# An antibody Fv against an Oceanospirillaceae response regulator

The target is a response regulator from an Oceanospirillaceae bacterium.

Target sequence: MKRSVLIIDDDQFTVEAAREMLAPYYKLFFAIEAKTGLNIALRHKPDLILLDLKMPKLGGFEFIEAYRKAADDEMPFIVMSAHTSDEMKHRADELGVLYFIEKPLNATFLPLAIEAIFEGLDLQKQQGISSKQ

Starting Fv, numbered sequentially along each chain: VH: DVQLQESGPSLVKPSQTLSLTCSVTGDHIRFSIWSWIRKFPGNRLEYMGFVFFNGYTRYNPSLKSRISITRDTSKNQYYLDLNSVTTEDTATYYCANFPPEYWGQGTLVTVSA VL: DIVLTQSPATLSVTPGNSVSLSCRASQSVDIYLHWYQQKSHESPRLLIKYASQLESGIPSRFSGSGSGTDFTLSINSVETEDFGMYFCQQFQSEPLTFGGGTKLEIK

Predicted structure:
């Protein structure tokens, strides 16, 4: 069974690039709006969410907070941004985000990063360790 | 800004393990992917491998089971161990992020009896 | 392994002239190719990312072009500080590989 990945980014070019990079390996869900993304995440419970930090109406960090308020699980998040700062990295760490990707996405690197995430999650399940320790 | 600094021995005997440390400042190694690259005499560069933000590693098959890359996030350091070295492992060793944008100064390691 | 062949191996140029350096991949690397400069006793310096994107802080006389298998680094009006080694590096496919380099030297 393929693992599932939800991609949430209001930039349709980024969404299409991620689809091309990841479709060979994963079952994919997509949203270009945070509200749509939240509904898909809660309904389908993907194995991983790739989430843009800068979206209209509800930013990526606020999205994570909304999801964790609405769901009692340890949903893995990767955040994406065109630019990073120490403050954004610190906040991502506080929210238990597993990785921070700088855009533009890389066709070799993105699938490898997702593979690394799933390998780490599988090891944690075998050892009984949560991703949010 | 991000700075990387290699440290370790400059001379290693054949059959021993080459061990290097990369110290990182200006970024948390938890949030990036970190590489080891070496430059042989004659200007040939080889990408040795890298360690992901969660400790997962990928290695150049040419190094097979001789290579190990590890990290210590509390020290903001990551490490190279290269086992069973020969004189063919004489090179300048660099640490870098991935894809390489920030490079350490490089450290020459000579493998000689 | 994807082999990157750089040509020429050595390029002699008078400052003020323009040059082009070639990197040819043995199979497509799409746009996943970086260009580096390395001067004597220095670490490599990233010049161009993703085949054509100029790195912040790099002079605009540098430019990159190409995709797939054929890539070019161009230096418009070479300056004395530009002499040194130039490497291409692909990150489309593991193992990640470098070209053999082009030495840019004063004529």
């Amino acid at each position: 069974m393929k693992r599932s990945v939800l991609i949430i980014d209001d930039d349709q070019f980024t969404v299409e690039a991620a689809r091309e990079m990841l479709a060979p390996y994963y079952k994919l869900f997509f949203a270009i709006e945070a509200k749509t993304g939240l509904n898909i995440a809660l309904r389908h419970k993907p194995d991983l969410i790739l989430l843009d930090l800068k979206m209209p109406k509800l930013g990526g960090f606020e999205f994570i907070e909304a999801y964790r308020k609405a769901a009692d699980d340890e949903m893995p998040f990767i955040v994406m941004s065109a630019h990073t700062s120490d403050e954004m990295k610190h906040r991502a760490d506080e929210l238990g985000v597993l990785y921070f990707i700088e855009k533009p996405l890389n066709a070799t690197f993105l699938p490898l990063a997702i593979e690394a995430i799933f390998e780490g999650l599988d090891l944690q399940k075998q050892q009984g360790i949560s991703s949010k320790q | 800004d991000v700075q990387l600094q290699e440290s370790g021995p400059s001379l290693v005997k054949p059959s021993q393990t080459l061990s290097l440390t990369c110290s990182v400042t200006g970024d948390h190694i938890r949030f990036s992917i970190w590489s080891w690259i070496r430059k042989f005499p004659g200007n040939r560069l080889e990408y040795m491998g890298f360690v992901f933000f969660n400790g997962y590693t990928r290695y150049n098959p040419s190094l097979k089971s001789r290579i190990s890359i590890t990290r210590d996030t509390s020290k903001n350091q990551y490490y190279l161990d290269l086992n069973s070295v020969t004189t063919e492992d004489t090179a300048t060793y660099y640490c870098a992020n991935f894809p390489p944008e920030y490079w350490g100064q490089g450290t020459l390691v000579t493998v000689s009896a | 392994d994807i082999v990157l062949t750089q040509s020429p191996a050595t390029l002699s140029v008078t400052p003020g002239n323009s040059v082009s350096l070639s990197c040819r991949a043995s199979q497509s690397v799409d746009i996943y190719l970086h260009w580096y400069q390395q001067k004597s006793h220095e670490s490599p310096r990233l010049l161009i990312k993703y085949a054509s994107q100029l790195e912040s802080g790099i002079p605009s006389r540098f430019s990159g072009s190409g995709s797939g298998t054929d890539f070019t680094l161009s230096i418009n009006s070479v300056e004395t500080e530009d002499f040194g080694m130039y490497f291409c590096q692909q990150f489309q496919s593991e193992p990640l590989t470098f070209g053999g380099g082009t030495k840019l030297e004063i004529k």

All structures and binding effects here are computed estimates, and none has been tested by experiment.

## The VH loops and the target's helices

The first candidate carries VH Y56K, and predicted binding is reduced. The tyrosine, in CDR-H2, hydrogen bonds to the target's E115 and lies against A116 and E119. Lysine looks a natural partner for these glutamates, but the complex can no longer be modelled with confidence. The starting design remains the template, the best design so far, on which each candidate is built.

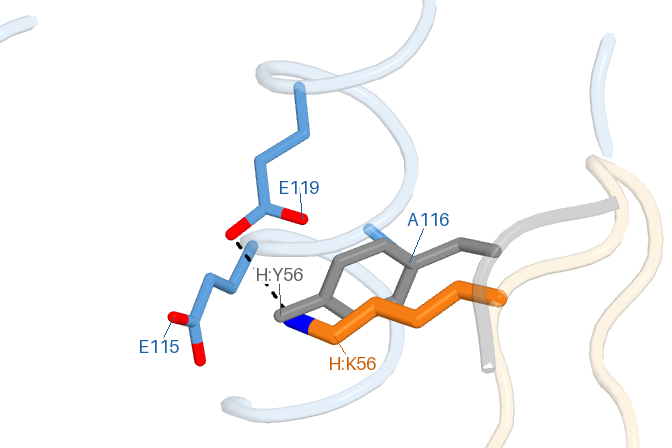
VH Y56K near the target's E115, A116 and E119, with the old side chain in gray, the new one in orange and target residues in blue. Only one of the repeated predictions is pictured each time, with dashes for its possible hydrogen bonds; the text goes by what most predictions agree on, which may be fewer bonds.

With VH F31M+F52L+R58G, predicted affinity falls sharply. In the template, VH F31 rests on the target's K89 and D93, VH F52 covers L112, A113 and A116, and VH R58 also leans on L112. The candidate has no reliable pose. Removing so much packing surface at once may be the cause, though no single mutation can be blamed.

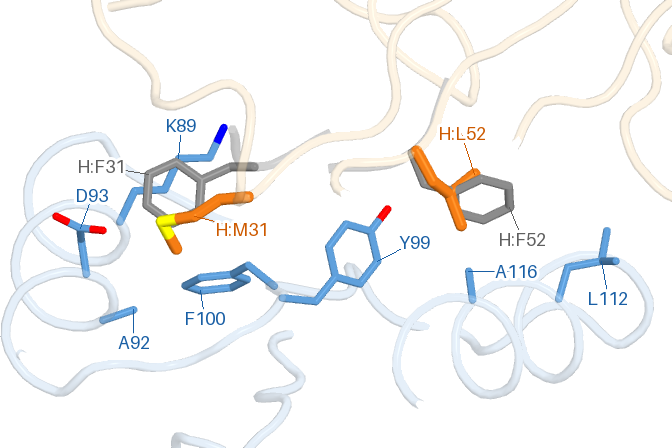
VH F31M+F52L with the target's K89, A92, D93, Y99, F100, L112 and A116.

VH R30G+N54Q together with VL Y32K is predicted to bind far more weakly. VH R30 normally forms a salt bridge with the target's D93 and hydrogen bonds to the V97 backbone, and glycine has no side chain to do either. The other mutations alter VH N54, which bonds to the target's A116 backbone, and VL Y32, which packs against N106. Again the placement is too uncertain to read new contacts.

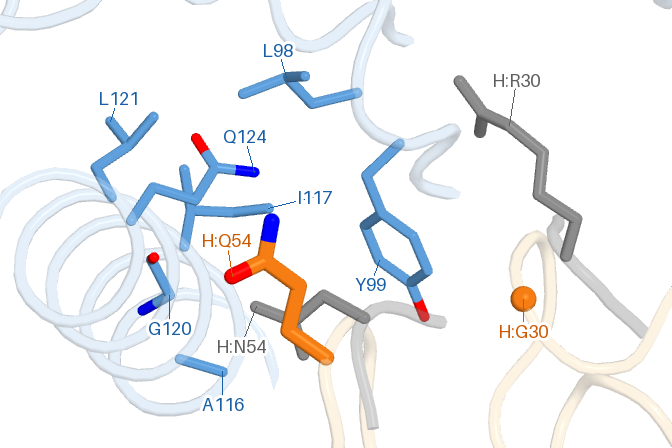
VH R30G+N54Q with the target's L98, Y99, A116, I117, G120, L121 and Q124.

Next comes VH D27S+Y56R with VL Y32N, and predicted affinity decreases. Serine gives up the charge that pairs VH D27 with the target's K89, while the other mutations remove the rings beside the target's E115 and N106. No dependable pose emerges, so whether the arginine reaches a glutamate is unknown. The template is still the starting design.

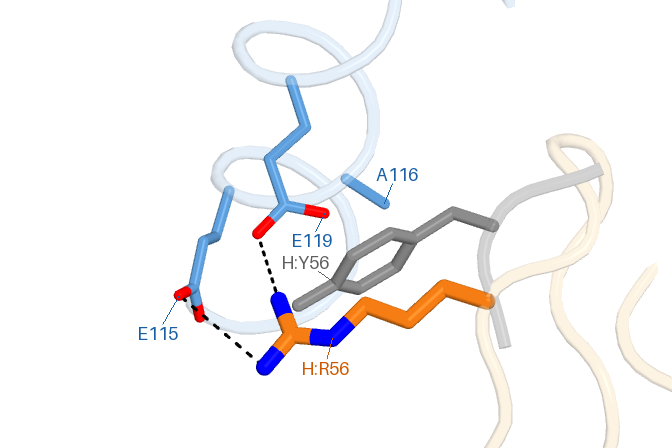
VH Y56R beside the target's E115, A116 and E119.

The modelled interface improves with VH H28F+F31L+Y56K. In CDR-H1, H28 has no steady contact, whereas F28 lies across the target's K89, H90 and D93. VH L31 keeps the packing on K89 and D93, adds A92, and forms a backbone-to-backbone hydrogen bond with the target's strand residue F100. VH K56 trades the tyrosine's contacts for a salt bridge to the target's E119.

Further hydrogen bonds appear, from VH D1 to the target's D86, VH R30 to the D93 backbone and VH S32 to K89. Since Y56K alone lowers predicted affinity, a better-seated CDR-H1 plausibly drives the gain, but the individual shares are unresolved. All three mutations enter the template.

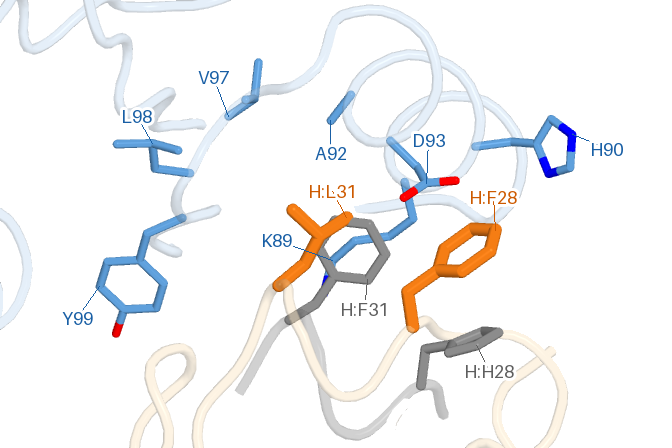
VH H28F+F31L with the target's K89, H90, A92, D93, V97, L98 and Y99.

## CDR-L1 and the target's loop at N106

VL Y32Q is predicted to bind more weakly. In the current template, the tyrosine packs against the target's L105 and N106 and hydrogen bonds to the L105 backbone. Glutamine offers only a hydrogen bond to N106. This suggests that the loop prefers a broad ring to a flexible polar side chain, and the tyrosine stays.

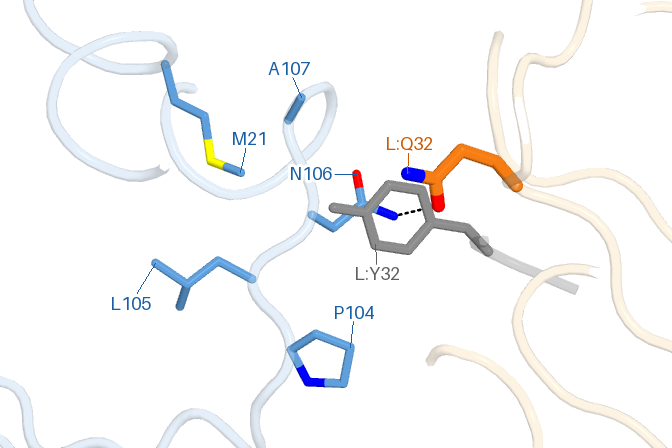
VL Y32Q with the target's M21, P104, L105, N106 and A107.

## CDR-H2 and the target's hydrophobic face

Predicted affinity rises with VH F50L. The phenylalanine packs against the target's F109, while leucine only grazes it, and VH L31 also loses its contact with the target's K89. These contacts do not explain the gain, although a smaller side chain may ease crowding. L50 is carried forward.

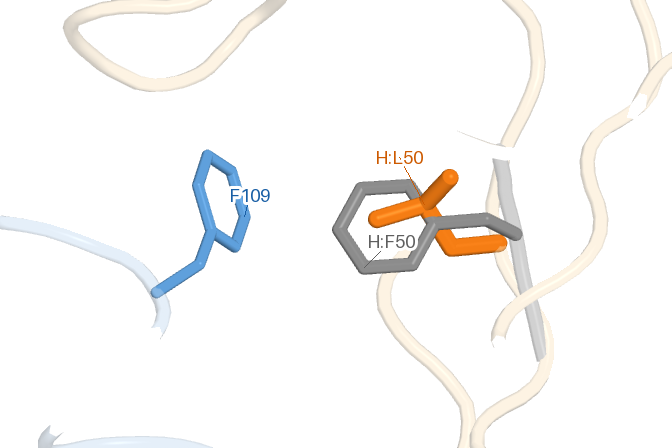
VH F50L next to the target's F109.

For VH F53V, predicted binding is improved again. Valine keeps the ring's contacts with the target's Y99 and I117 but lets go of A113, and the hydrogen bond from VH S32 to the target's K89 disappears. A compact, branched side chain apparently suffices where this strand and helix meet. V53 joins the template.

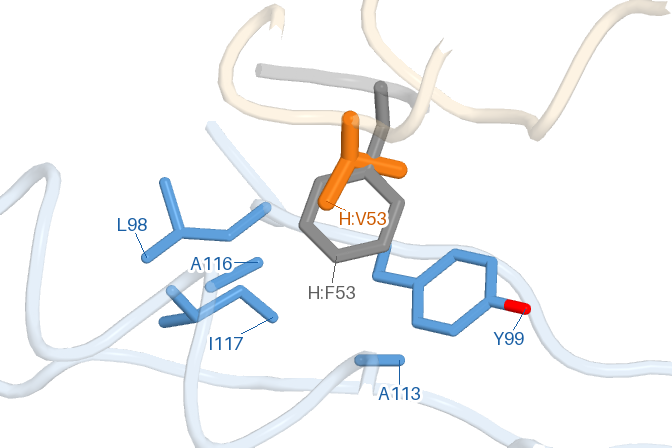
VH F53V with the target's L98, Y99, A113, A116 and I117.

## CDR-H1 and CDR-L3

VH L31F restores the original residue, and the modelled interface deteriorates badly. Leucine here touches the target's D93 and V97 and holds the backbone hydrogen bond to F100. Phenylalanine spreads over K89, A92, D93 and V97 through F100, and VH N54 gains contact with the target's G120.

Yet the bond to F100 is gone, as are those from VH D1 to the target's D86 and from VH R30 to the D93 backbone. The ring probably keeps the loop from settling against the strand, a cost that wider contact does not repay. Leucine is retained.

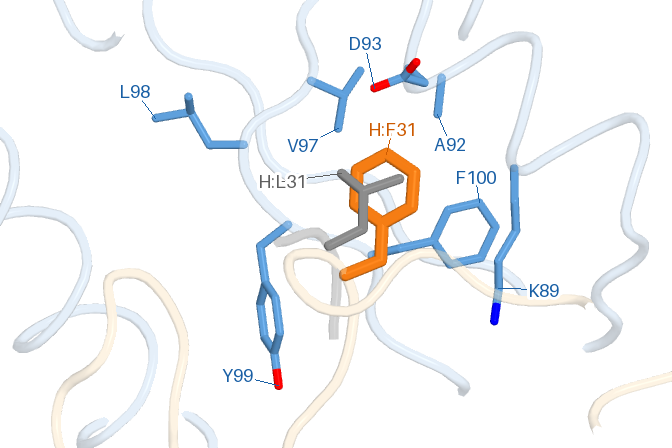
VH L31F among the target's K89, A92, D93, V97, L98, Y99 and F100.

Combining VH R58T with VL F91W+L96S brings a large drop in predicted affinity. VH T58 loses the arginine's contact with the target's L112, and VL S96 loses the leucine's contact with F109. VL W91 packs on the target's N106 and F109 but lacks the earlier backbone hydrogen bond to N106. VH S32 and V53 regain their contacts with the target's K89 and A113, evidently too little to compensate. Poorer cover of the hydrophobic face is a likely contributor, and the template stands.

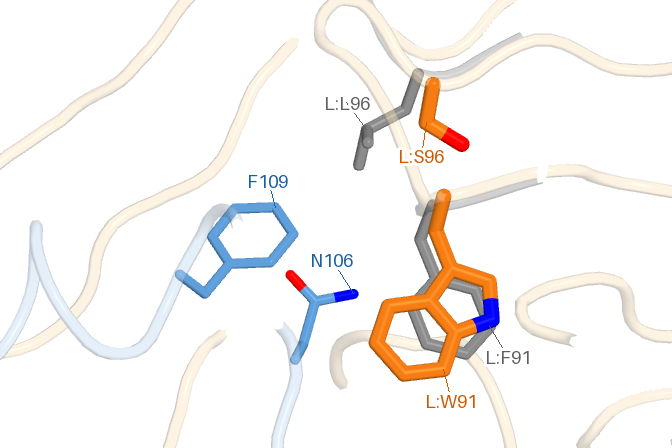
VL F91W+L96S with the target's N106 and F109.

With VH F28W, predicted affinity decreases. Tryptophan lies on the target's K89, H90 and D93 just as phenylalanine does, and even adds a hydrogen bond to D93. The contacts give no clear reason for the loss, though the larger ring may fit the helix surface less comfortably. F28 stays.

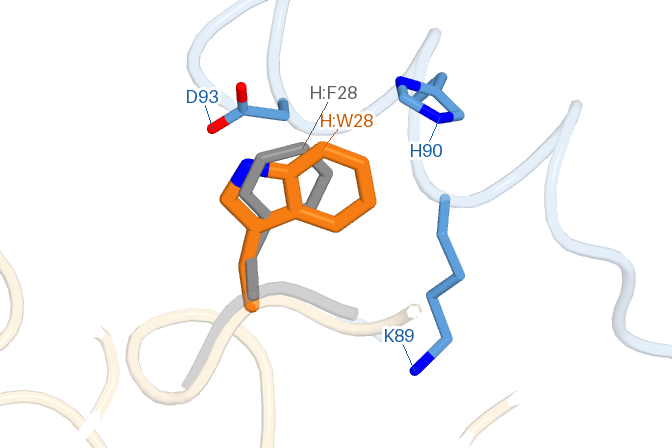
VH F28W against the target's K89, H90 and D93.

VH D27E adds just one methylene group, yet it is predicted to bind much more weakly. Both acids pack against the target's K89 and form a salt bridge with it, so the contacts alone cannot account for this. Perhaps the shorter aspartate better supports the shape of CDR-H1. It remains in the template.

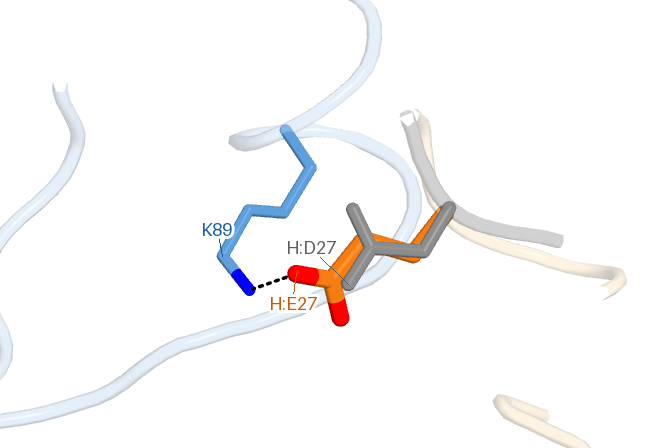
VH D27E beside the target's K89.

Predicted binding is greatly reduced for VH F28Q+K56Y with VL L96Y. The mutations remove the VH ring on the target's K89, H90 and D93, take away the charge paired with E119, and put a bulkier residue beside F109. The resulting pose is uncertain and the effects cannot be separated, so none of these is kept.

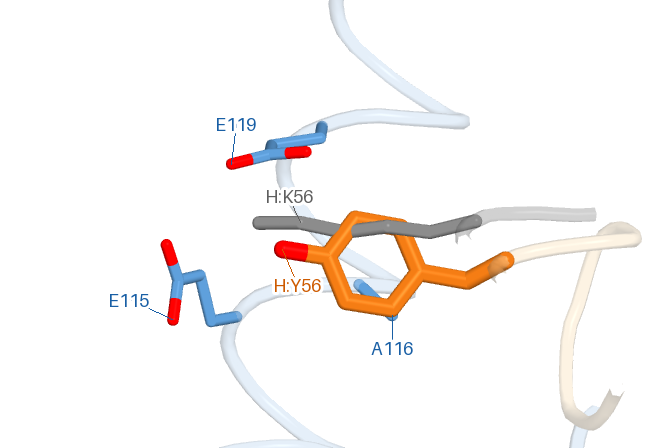
VH K56Y with the target's E115, A116 and E119.

Predicted affinity also falls with VH G26V+D27S+I33V. VH G26 lightly brushes the target's D86 and VH D27 pairs with K89, but neither replacement makes a steady contact. VH V33 still packs on the target's Y99, now joined by VH L31. The hydrogen bonds from VH D1 to the target's D86 and from VH R30 to the D93 backbone are lost. A looser hold on this helix seems the likeliest explanation, and the template is unchanged.

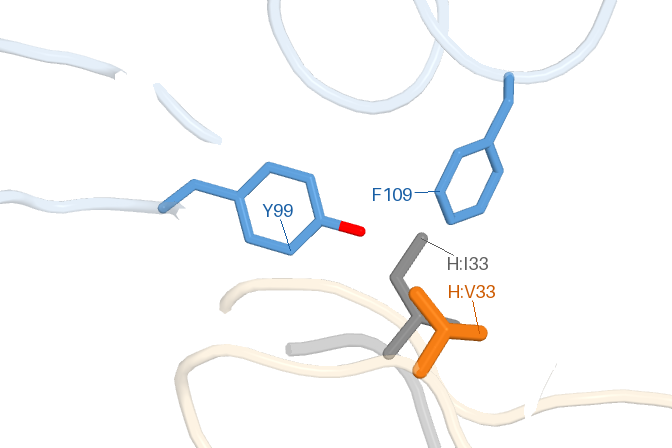
VH I33V with the target's Y99 and F109.

## Around the target's Y99, L112 and N106

VH I33Q+F52I with VL Y32F is predicted to bind more tightly. VH Q33 packs on the target's Y99 as isoleucine does. VH I52 keeps the contact with L112 but gives up F109 and A113. VL F32, lacking a hydroxyl, loses the hydrogen bond to the target's L105 backbone and packs on both L105 and N106.

Nearby, VH L31 gains the target's Y99, VH S32 bonds to K89 and VH V53 reaches A113, while VH R30 loses its bond to the D93 backbone. The gain may reflect a better overall fit and cannot be assigned to one mutation. All three are kept.

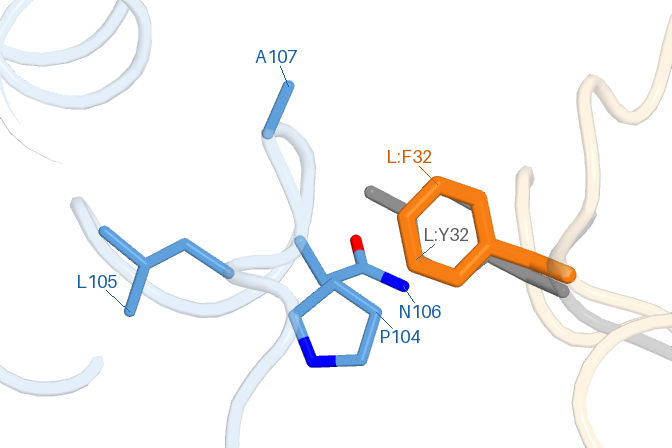
VL Y32F with the target's P104, L105, N106 and A107.

## What this target wants from a binder

That candidate is the best overall, carrying VH H28F+F31L+I33Q+F50L+F52I+F53V+Y56K and VL Y32F. Its interface is modelled with confidence, and its predicted binding is far better than that of the starting design.

Final sequence: VH: DVQLQESGPSLVKPSQTLSLTCSVTGDFIRLSQWSWIRKFPGNRLEYMGLVIVNGKTRYNPSLKSRISITRDTSKNQYYLDLNSVTTEDTATYYCANFPPEYWGQGTLVTVSA VL: DIVLTQSPATLSVTPGNSVSLSCRASQSVDIFLHWYQQKSHESPRLLIKYASQLESGIPSRFSGSGSGTDFTLSINSVETEDFGMYFCQQFQSEPLTFGGGTKLEIK

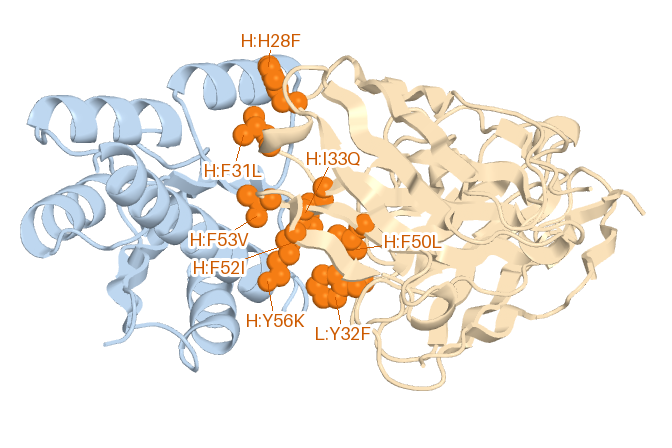
The whole final complex, with the target in pale blue, the binder in pale orange and side chains that differ from the start as orange spheres.

Along the target's K89 to D93 helix, the predictions favor a closely fitted CDR-H1: VH D27 and R30 for salt bridges, F28 as a flat cover, and L31, whose backbone bonds to the target's F100. Avoid going larger with glutamate at VH 27, tryptophan at 28 or phenylalanine at 31.

On the hydrophobic face formed by the target's Y99, F109, L112, A113 and I117, they favor modest aliphatic side chains in CDR-H2. VH L50 and V53 each improve predicted binding alone, while I52 is supported only in combination. VH F98 and VL L96 cover the target's F109, and VH R58 lies on L112. At the edge, VH K56 pairs with the target's E115 and E119, although lysine there is favored only alongside other mutations.

At the target's L105 to T108 loop, the predictions favor an aromatic ring at VL 32, with backbone hydrogen bonds from VL F91 and Q92. Avoid trading that ring for glutamine, and be wary of judging by added contacts: on this target, a side chain that touches more can still lower predicted affinity.